# Nanobody design review: the DUF4911 domain-containing protein from Nitrospinota

Target sequence: MTTAPTETVQLRYEVETKDIAYIVSIFECYENFAIVRTIDRSRGWIELITAPHFVEETITMMKALASEISLRRIEDSES

Starting nanobody (VHH): QVQLQESGGGLVQAGGSLRLSCAASGSIGSLYPMGWYRQAPGKEREFVATILARGATIYADSVKGRFTISRDNAKNTVYLQMNSLKPEDTAVYYCAVLAPLDDDGYYYEKYWGQGTQVTVSS

Predicted starting complex, target first:
Amino acid sequence: MTTAPTETVQLRYEVETKDIAYIVSIFECYENFAIVRTIDRSRGWIELITAPHFVEETITMMKALASEISLRRIEDSES
Amino acid sequence: QVQLQESGGGLVQAGGSLRLSCAASGSIGSLYPMGWYRQAPGKEREFVATILARGATIYADSVKGRFTISRDNAKNTVYLQMNSLKPEDTAVYYCAVLAPLDDDGYYYEKYWGQGTQVTVSS
Repeated sequence: MTTAPTETVQLRYEVETKDIAYIVSIFECYENFAIVRTIDRSRGWIELITAPHFVEETITMMKALASEISLRRIEDSES
Repeated sequence: QVQLQESGGGLVQAGGSLRLSCAASGSIGSLYPMGWYRQAPGKEREFVATILARGATIYADSVKGRFTISRDNAKNTVYLQMNSLKPEDTAVYYCAVLAPLDDDGYYYEKYWGQGTQVTVSS
């Protein structure tokens, strides 16, 4: 094992374009978890940049959001 | 555009309860996230709880099971029921609202209340 993760972790999601600013604003308002960057606005692709310590909290926030808006995680593939 | 009216802070004994309220007015349109932060002397501001636009709730680990966030949709008012209070909960509590500035949702603005002091004595 190379080491405990001390680097940032990127979690990628596909969302509706209209919800990007909402998601950005949630993470900015609560400031505890992640920075949101847009990978491809036209496709609604974003990434959440977080510390390894906050990965589970970031996923929990996105699961709560998934109950309210359309989003899915992009884990394996979208090259 | 959004006005926040907070109430409910005060002094309480450990083990006691308080209920904070924050009414948002001046907003137009759909439901939006409302929540609470707190800041104790010598500490960074920390997240306490949020209720998302359609009712999903998220809590900081330090308050899970003791605090309950809720909303009255008709009044755009968020509540924080704080039970089993501990001296560590002593802080200024800030209401926060994340409101859209436009119909397309390209811009959101965060609004804060003035803060209300909660003091828990042992």

The site is largely helical. On one side, the nanobody's CDR1 and CDR3 meet target A21, Y22, S25, I26 and C29, and its framework reaches the loop residues Y30 and E31. On the other, CDR2 lies against target M61, A64, L65 and E68.

Numbering is sequential along each chain, and all mutations are in the nanobody. Every structure and outcome here is a computed prediction, with no measurement to confirm it. Each mutant is built on and compared with the current lead, initially the starting nanobody.

## 1. L52->D/R54->N

In CDR2, L52 packs against target A64, L65 and E68, while R54 rests on E68 and hydrogen-bonds to it through the backbone. The mutant is predicted to bind much more weakly, and no reliable pose emerges. Aspartate probably suits neither the nonpolar patch nor the nearby acid, though the two mutations cannot be separated.

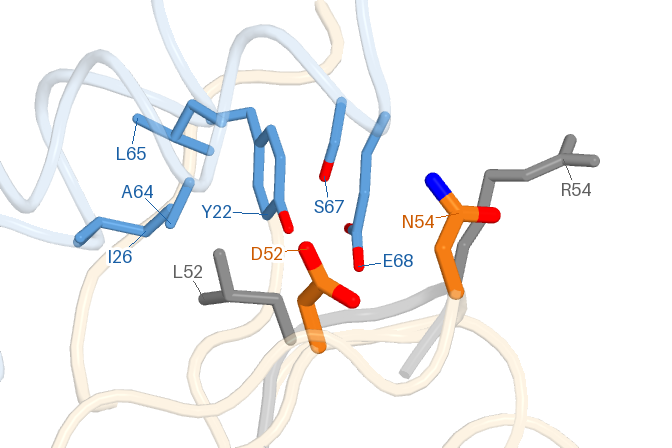
L52->D/R54->N near target A64, L65 and E68, with old side chains gray, new ones orange and target residues blue. Here and below, any dashes link polar atoms that lie close in one sampled model; the text goes by what most predictions agree on, which may be fewer bonds.

## 2. L98->G/Y108->W/K110->P

In CDR3, L98 touches target S25 and I26, Y108 covers A21, Y22 and S25, and K110 hydrogen-bonds to the backbone of E28 and C29. The combination is predicted to diminish binding. Its placement is uncertain, but glycine removes a packing side chain and proline cannot replace lysine's hydrogen bonds.

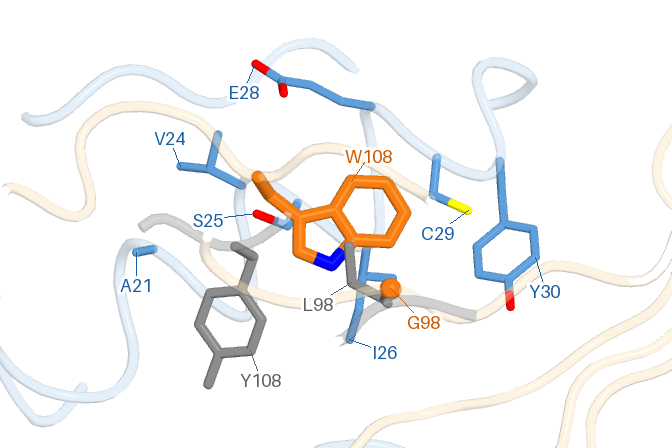
Y108->W and L98->G near target A21, S25 and I26.

## 3. A53->P/Y106->T

The backbone of A53 in CDR2 hydrogen-bonds to target E68, and Y106 in CDR3 grazes A21 and R41. Predicted binding is essentially unchanged, and the starting design stays. Proline, lacking a backbone NH, only brushes target Y22 and E68, while T106 brushes A21. This one hydrogen bond appears dispensable.

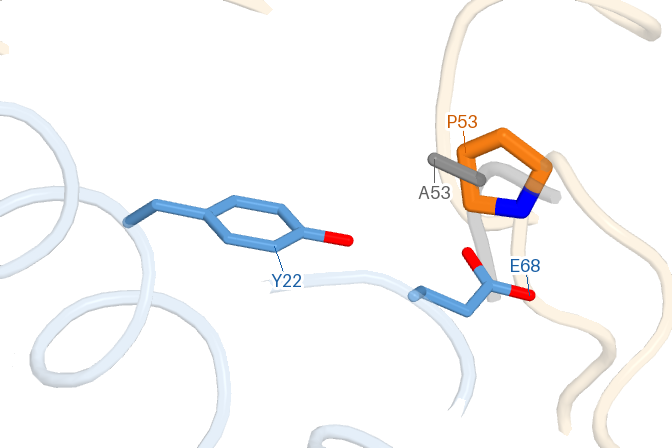
A53->P beside target Y22 and E68.

## 4. L52->G/L98->E/Y106->T

L52 sits on target A64, L65 and E68, L98 on S25 and I26, and Y106 at the rim. Binding is predicted to be far weaker, with no dependable pose. Since T106 was tolerated in mutant 3, the likelier cause is the loss of nonpolar packing from one or both leucines.

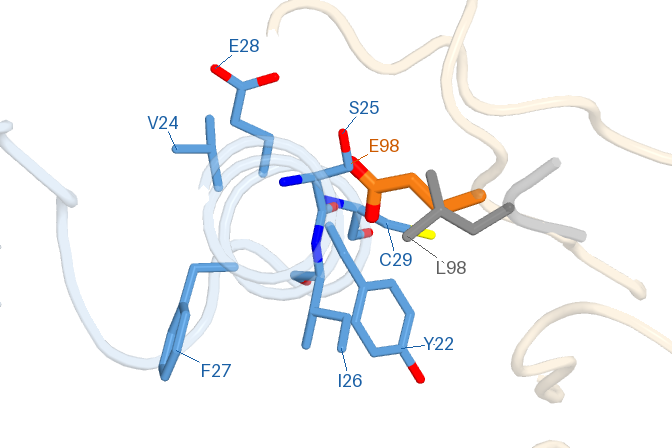
L98->E near target Y22, S25, I26 and C29.

## 5. P33->A/T50->V/Y106->S

P33 in CDR1 packs against target Y22 and I26, T50 in CDR2 meets Y30, and Y106 skims A21 and R41. This mutant is predicted to bind more tightly and becomes the current lead.

A33 and S106 touch the target only lightly, V50 keeps the Y30 contact, and nanobody L31 now packs on target Y22. Valine may suit the aromatic ring better, or removing proline may let CDR1 settle, but no mutation is tested alone.

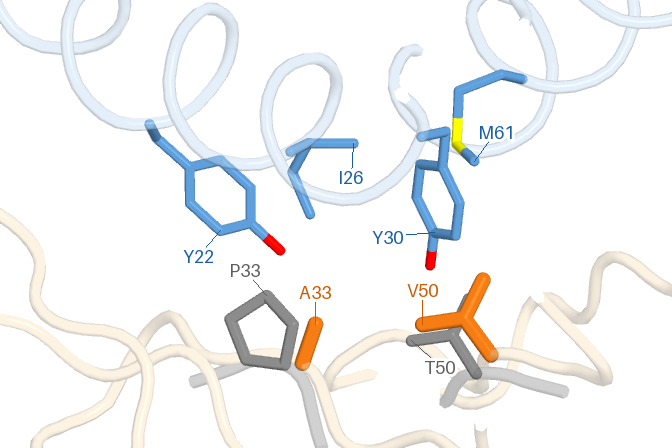
P33->A/T50->V with target Y22, I26, Y30 and M61.

## 6. L31->I/Y32->F

In CDR1, L31 lies against target Y22 and I69, while Y32 just reaches Y22. The pair is predicted to diminish binding. F32 gains packing and a backbone hydrogen bond with target Y22, but I31 loses steady contact and nanobody Y108 leaves target S25. Those losses seem to outweigh the gain.

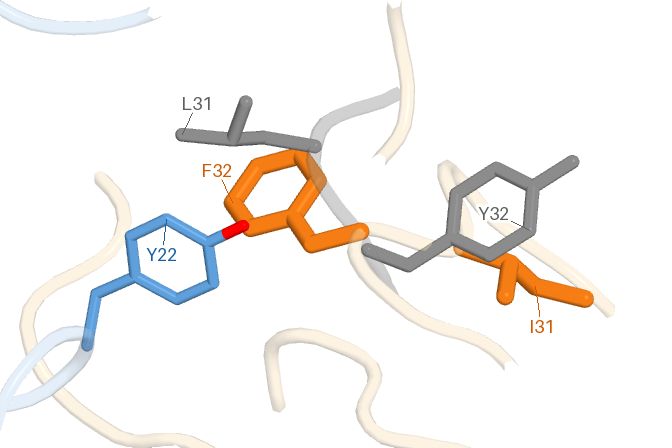
L31->I/Y32->F beside target Y22.

## 7. R54->P/K110->T

R54 packs on target E68 and bonds to it through the backbone, and K110 leans on C29. The mutant is predicted to bind more weakly. P54 packs on target S67 and E68 without the hydrogen bond, and the shorter T110 hardly reaches C29. Either loss could account for the decline.

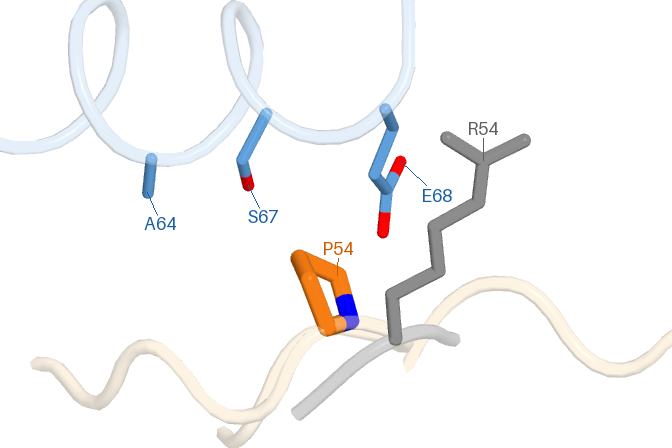
R54->P with target A64, S67 and E68.

## 8. L31->R/L52->D/S106->L

L31 contacts target Y22 and I69, L52 contacts A64, L65 and E68, and S106 grazes A21. Predicted binding falls sharply, and the nanobody cannot be placed with confidence. Two nonpolar contacts are exchanged for charges, and the aspartate shared with mutant 1 is a plausible cause.

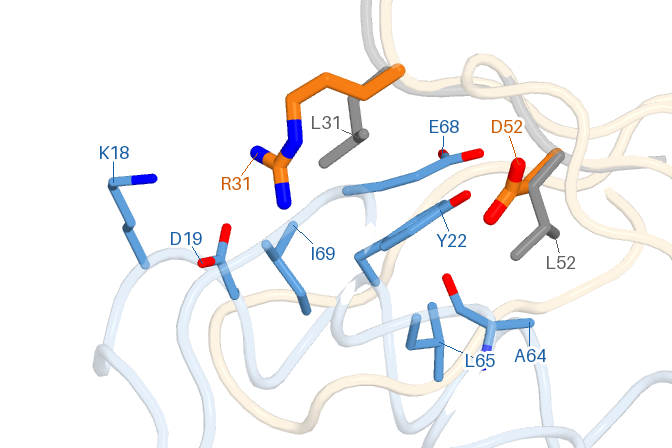
L52->D and L31->R near target Y22, L65, E68 and I69.

## 9. L31->K/V50->I

L31 rests on target Y22 and I69, and V50 on Y30. These mutations are predicted to diminish binding. K31 finds no stable partner, while I50 gives up target Y30 for a faint touch on I26. As in mutant 6, replacing L31 removes packing that probably helps this lead.

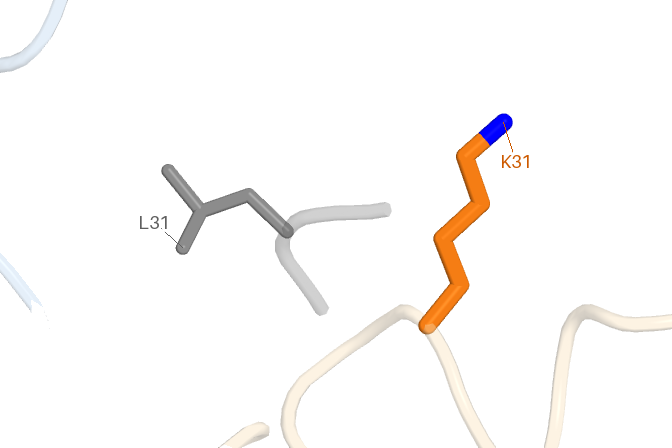
L31->K, with no target residue near enough to be drawn.

## 10. A33->L/R54->L

A33 lightly touches target Y22 and I26, and R54 engages E68. The mutant is predicted to bind far more weakly and has no trustworthy pose. Leucine may crowd the helix at position 33, and at 54 it removes a positive charge beside the target's glutamate.

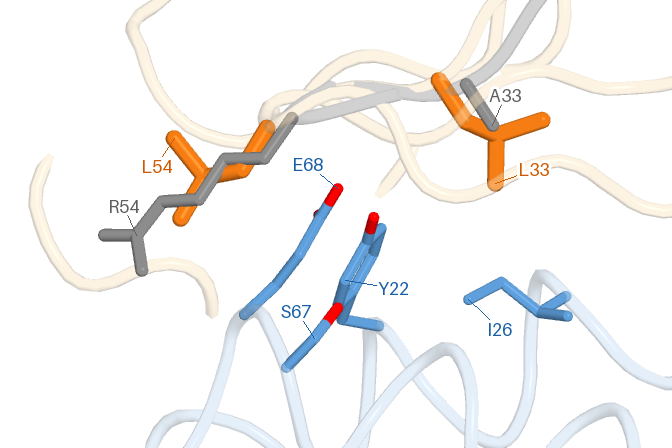
A33->L/R54->L near target Y22, I26, S67 and E68.

## 11. Y32->W/A56->P/Y108->N

Y32 skims target Y22, A56 in CDR2 packs on A64, and Y108 spans A21, Y22 and S25. A large loss of binding is predicted, with the pose unresolved. Asparagine cannot cover the same surface as tyrosine, and proline may distort the CDR2 turn.

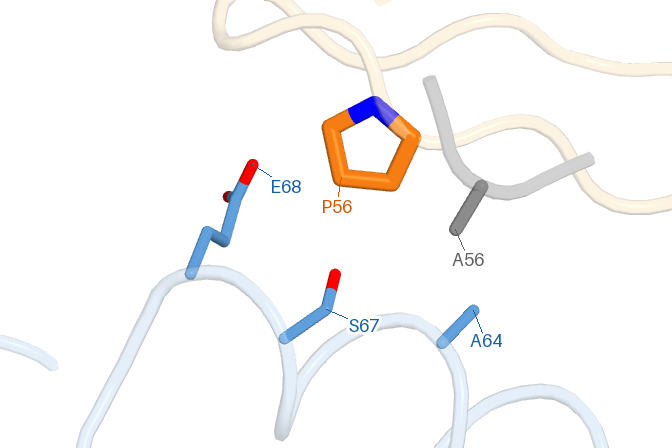
A56->P beside target A64, S67 and E68.

## 12. L31->I/Y32->Q/Y108->V

All three original residues meet target Y22, Y32 only faintly. L31 also reaches I69, and Y108 reaches A21 and S25. The set is predicted to diminish binding greatly, leaving no reliable pose. Removing both aromatic rings along with the leucine probably leaves target Y22 poorly covered.

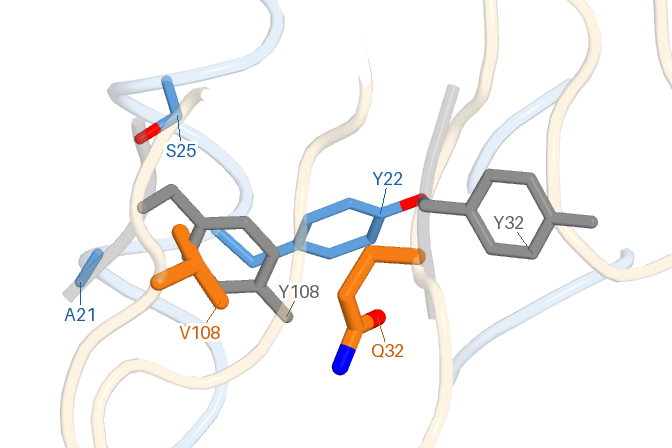
Y108->V and Y32->Q near target A21, Y22 and S25.

## 13. G35->F/A99->V/D104->Y

Neither G35 in CDR1 nor A99 and D104 in CDR3 has a steady target contact. The mutant is predicted to bind much more tightly and takes over as the current lead.

F35 packs on target C29, Y104 brushes K18, and V99 still has no steady contact. Elsewhere, nanobody F47 gains a backbone hydrogen bond to target E31, and I58 replaces V50 against target Y30. The phenylalanine plausibly fills space that glycine left empty, although its contribution is not isolated.

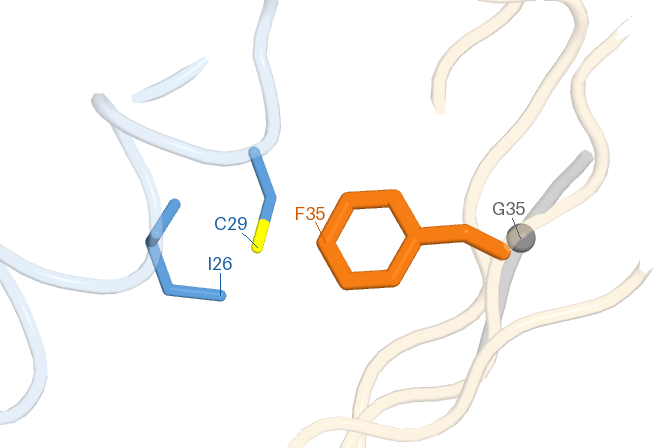
G35->F with target I26 and C29.

## 14. L52->F/R54->N/I58->L

In CDR2, L52 packs on target A64, L65 and E68, R54 hydrogen-bonds to E68, and I58 touches Y30, T60, M61 and A64. Much weaker binding is predicted.

The nanobody adopts a different pose. F52 moves to target Y22, S25 and I26, N54 grazes Y22, and L58 grazes I26, C29 and Y30. All three leave the helix bearing E68, suggesting that this site needs a particular shape as well as nonpolar surface.

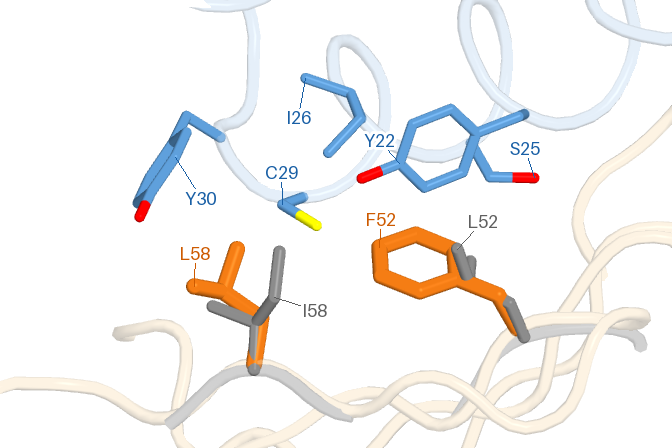
L52->F and I58->L with target Y22, S25, I26, C29 and Y30.

## 15. A56->I/L98->F/G105->S

A56 packs on target A64 and E68 and bonds to E68 through its backbone. L98 contacts Y22, S25, I26 and C29, while G105 in CDR3 brushes K18 and A21. The mutant is predicted to bind far more weakly, without a credible pose. Each replacement is larger, so crowding is a reasonable guess.

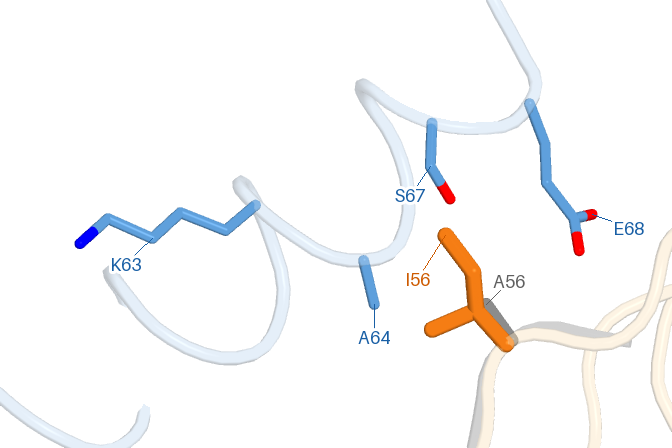
A56->I near target K63, A64, S67 and E68.

## 16. I58->V/D103->Y

I58 lies against target Y30, T60, M61 and A64, whereas D103 in CDR3 has no steady contact. The pair is predicted to boost binding and is carried forward in the current lead.

V58 keeps all those contacts except A64, and Y103 gains none, so the contacts do not explain the improvement. Valine may fit more comfortably, or removing an acid may ease repulsion from the acidic target.

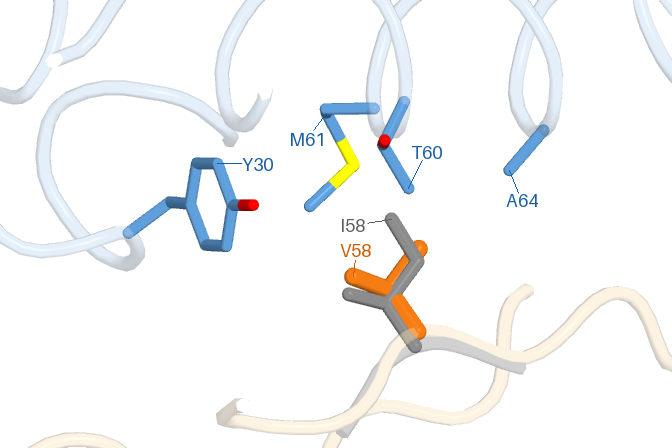
I58->V with target Y30, T60, M61 and A64.

## 17. A56->N/V58->N/L98->N

A56 contacts target A64 and E68, V58 contacts Y30, T60 and M61, and L98 contacts Y22, S25, I26 and C29. The three asparagines are predicted to diminish binding substantially.

N56 adds hydrogen bonds to target S67 and E68, and N58 forms one to Y30 but loses its packing. N98 retains only S25 and C29. Nanobody CDR1 gains some packing, while Y108 loses target A21 and Y22, and F47 loses packing on E31. The new polar bonds apparently cannot repay the lost nonpolar contact.

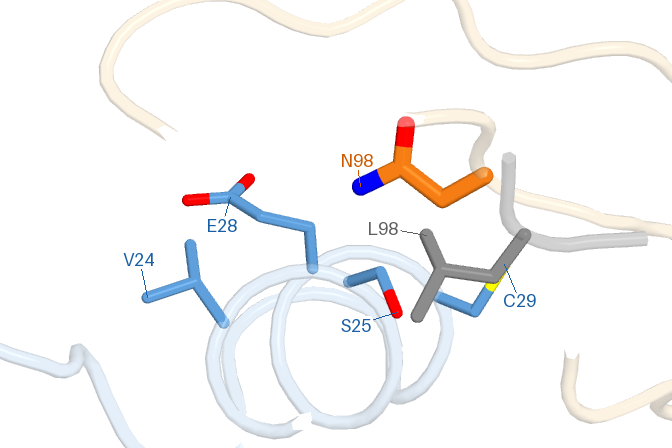
L98->N with target V24, S25, E28 and C29.

## 18. A53->N/R54->N/G105->V

The backbones of A53 and R54 hydrogen-bond to target E68, R54 also packs on it, and G105 skims K18 and A21. The mutant is predicted to bind much more weakly, and its pose is uncertain. The asparagines may reshape the CDR2 turn, or valine may strain CDR3 where glycine allowed flexibility.

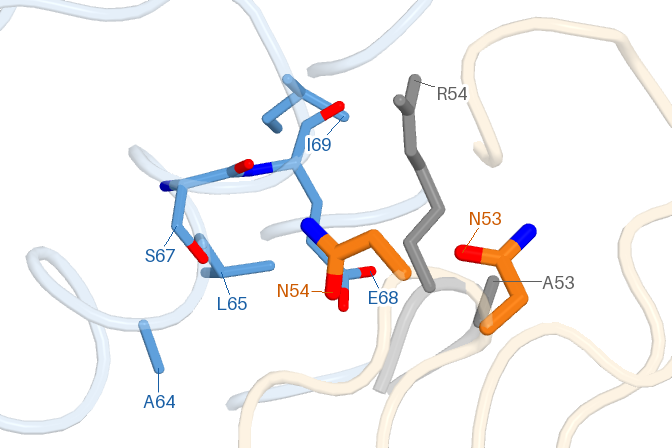
R54->N and A53->N near target A64, S67, E68 and I69.

## What the target wants

The best design is mutant 16, which carries P33->A/G35->F/T50->V/I58->V/A99->V/D103->Y/D104->Y/Y106->S. It is predicted to bind much more tightly than the starting nanobody, with a confidently modelled interface.

Final sequence: QVQLQESGGGLVQAGGSLRLSCAASGSIGSLYAMFWYRQAPGKEREFVAVILARGATVYADSVKGRFTISRDNAKNTVYLQMNSLKPEDTAVYYCAVLVPLDYYGSYYEKYWGQGTQVTVSS

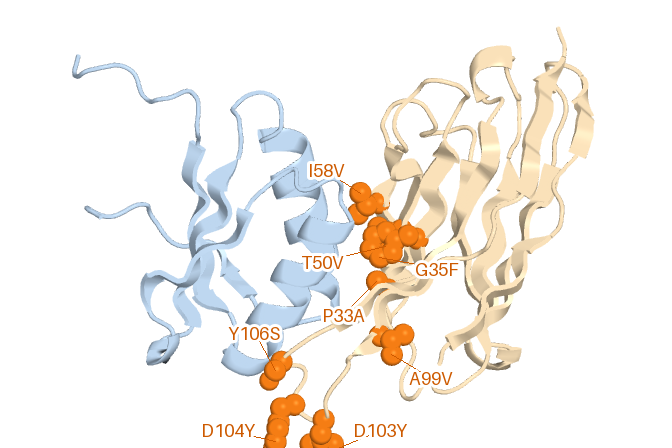
The final complex, with the target pale blue, the nanobody pale orange and side chains that differ from the start as orange spheres.

The predictions favor nonpolar and aromatic cover along the target helix from A21 to C29. Nanobody L98 and Y108 supply much of it, with Y32 on target Y22 and F35 and K110 on C29. In the framework, Y37 hydrogen-bonds to the backbone of target C29, and F47 engages Y30 and E31.

On the other helix, they favor leucine at nanobody position 52 against target A64 and L65, and a compact nonpolar residue at 58 against T60 and M61. The backbone of nanobody residues 53 to 56 cradles target E68, with arginine preferred at 54 and small alanine at 56. Rim position 106 accepts a small polar residue. Nanobody D61 remains close to target E57, a like-charge pairing that is untested.

The predictions argue against charged or polar replacements at nanobody positions 31, 52, 58 and 98, extra bulk at 33, 52, 56 and 98, and replacing R54 or Y108. Because every mutant combines several mutations, these preferences are inferences from recurring patterns, and the effect of any single residue remains uncertain.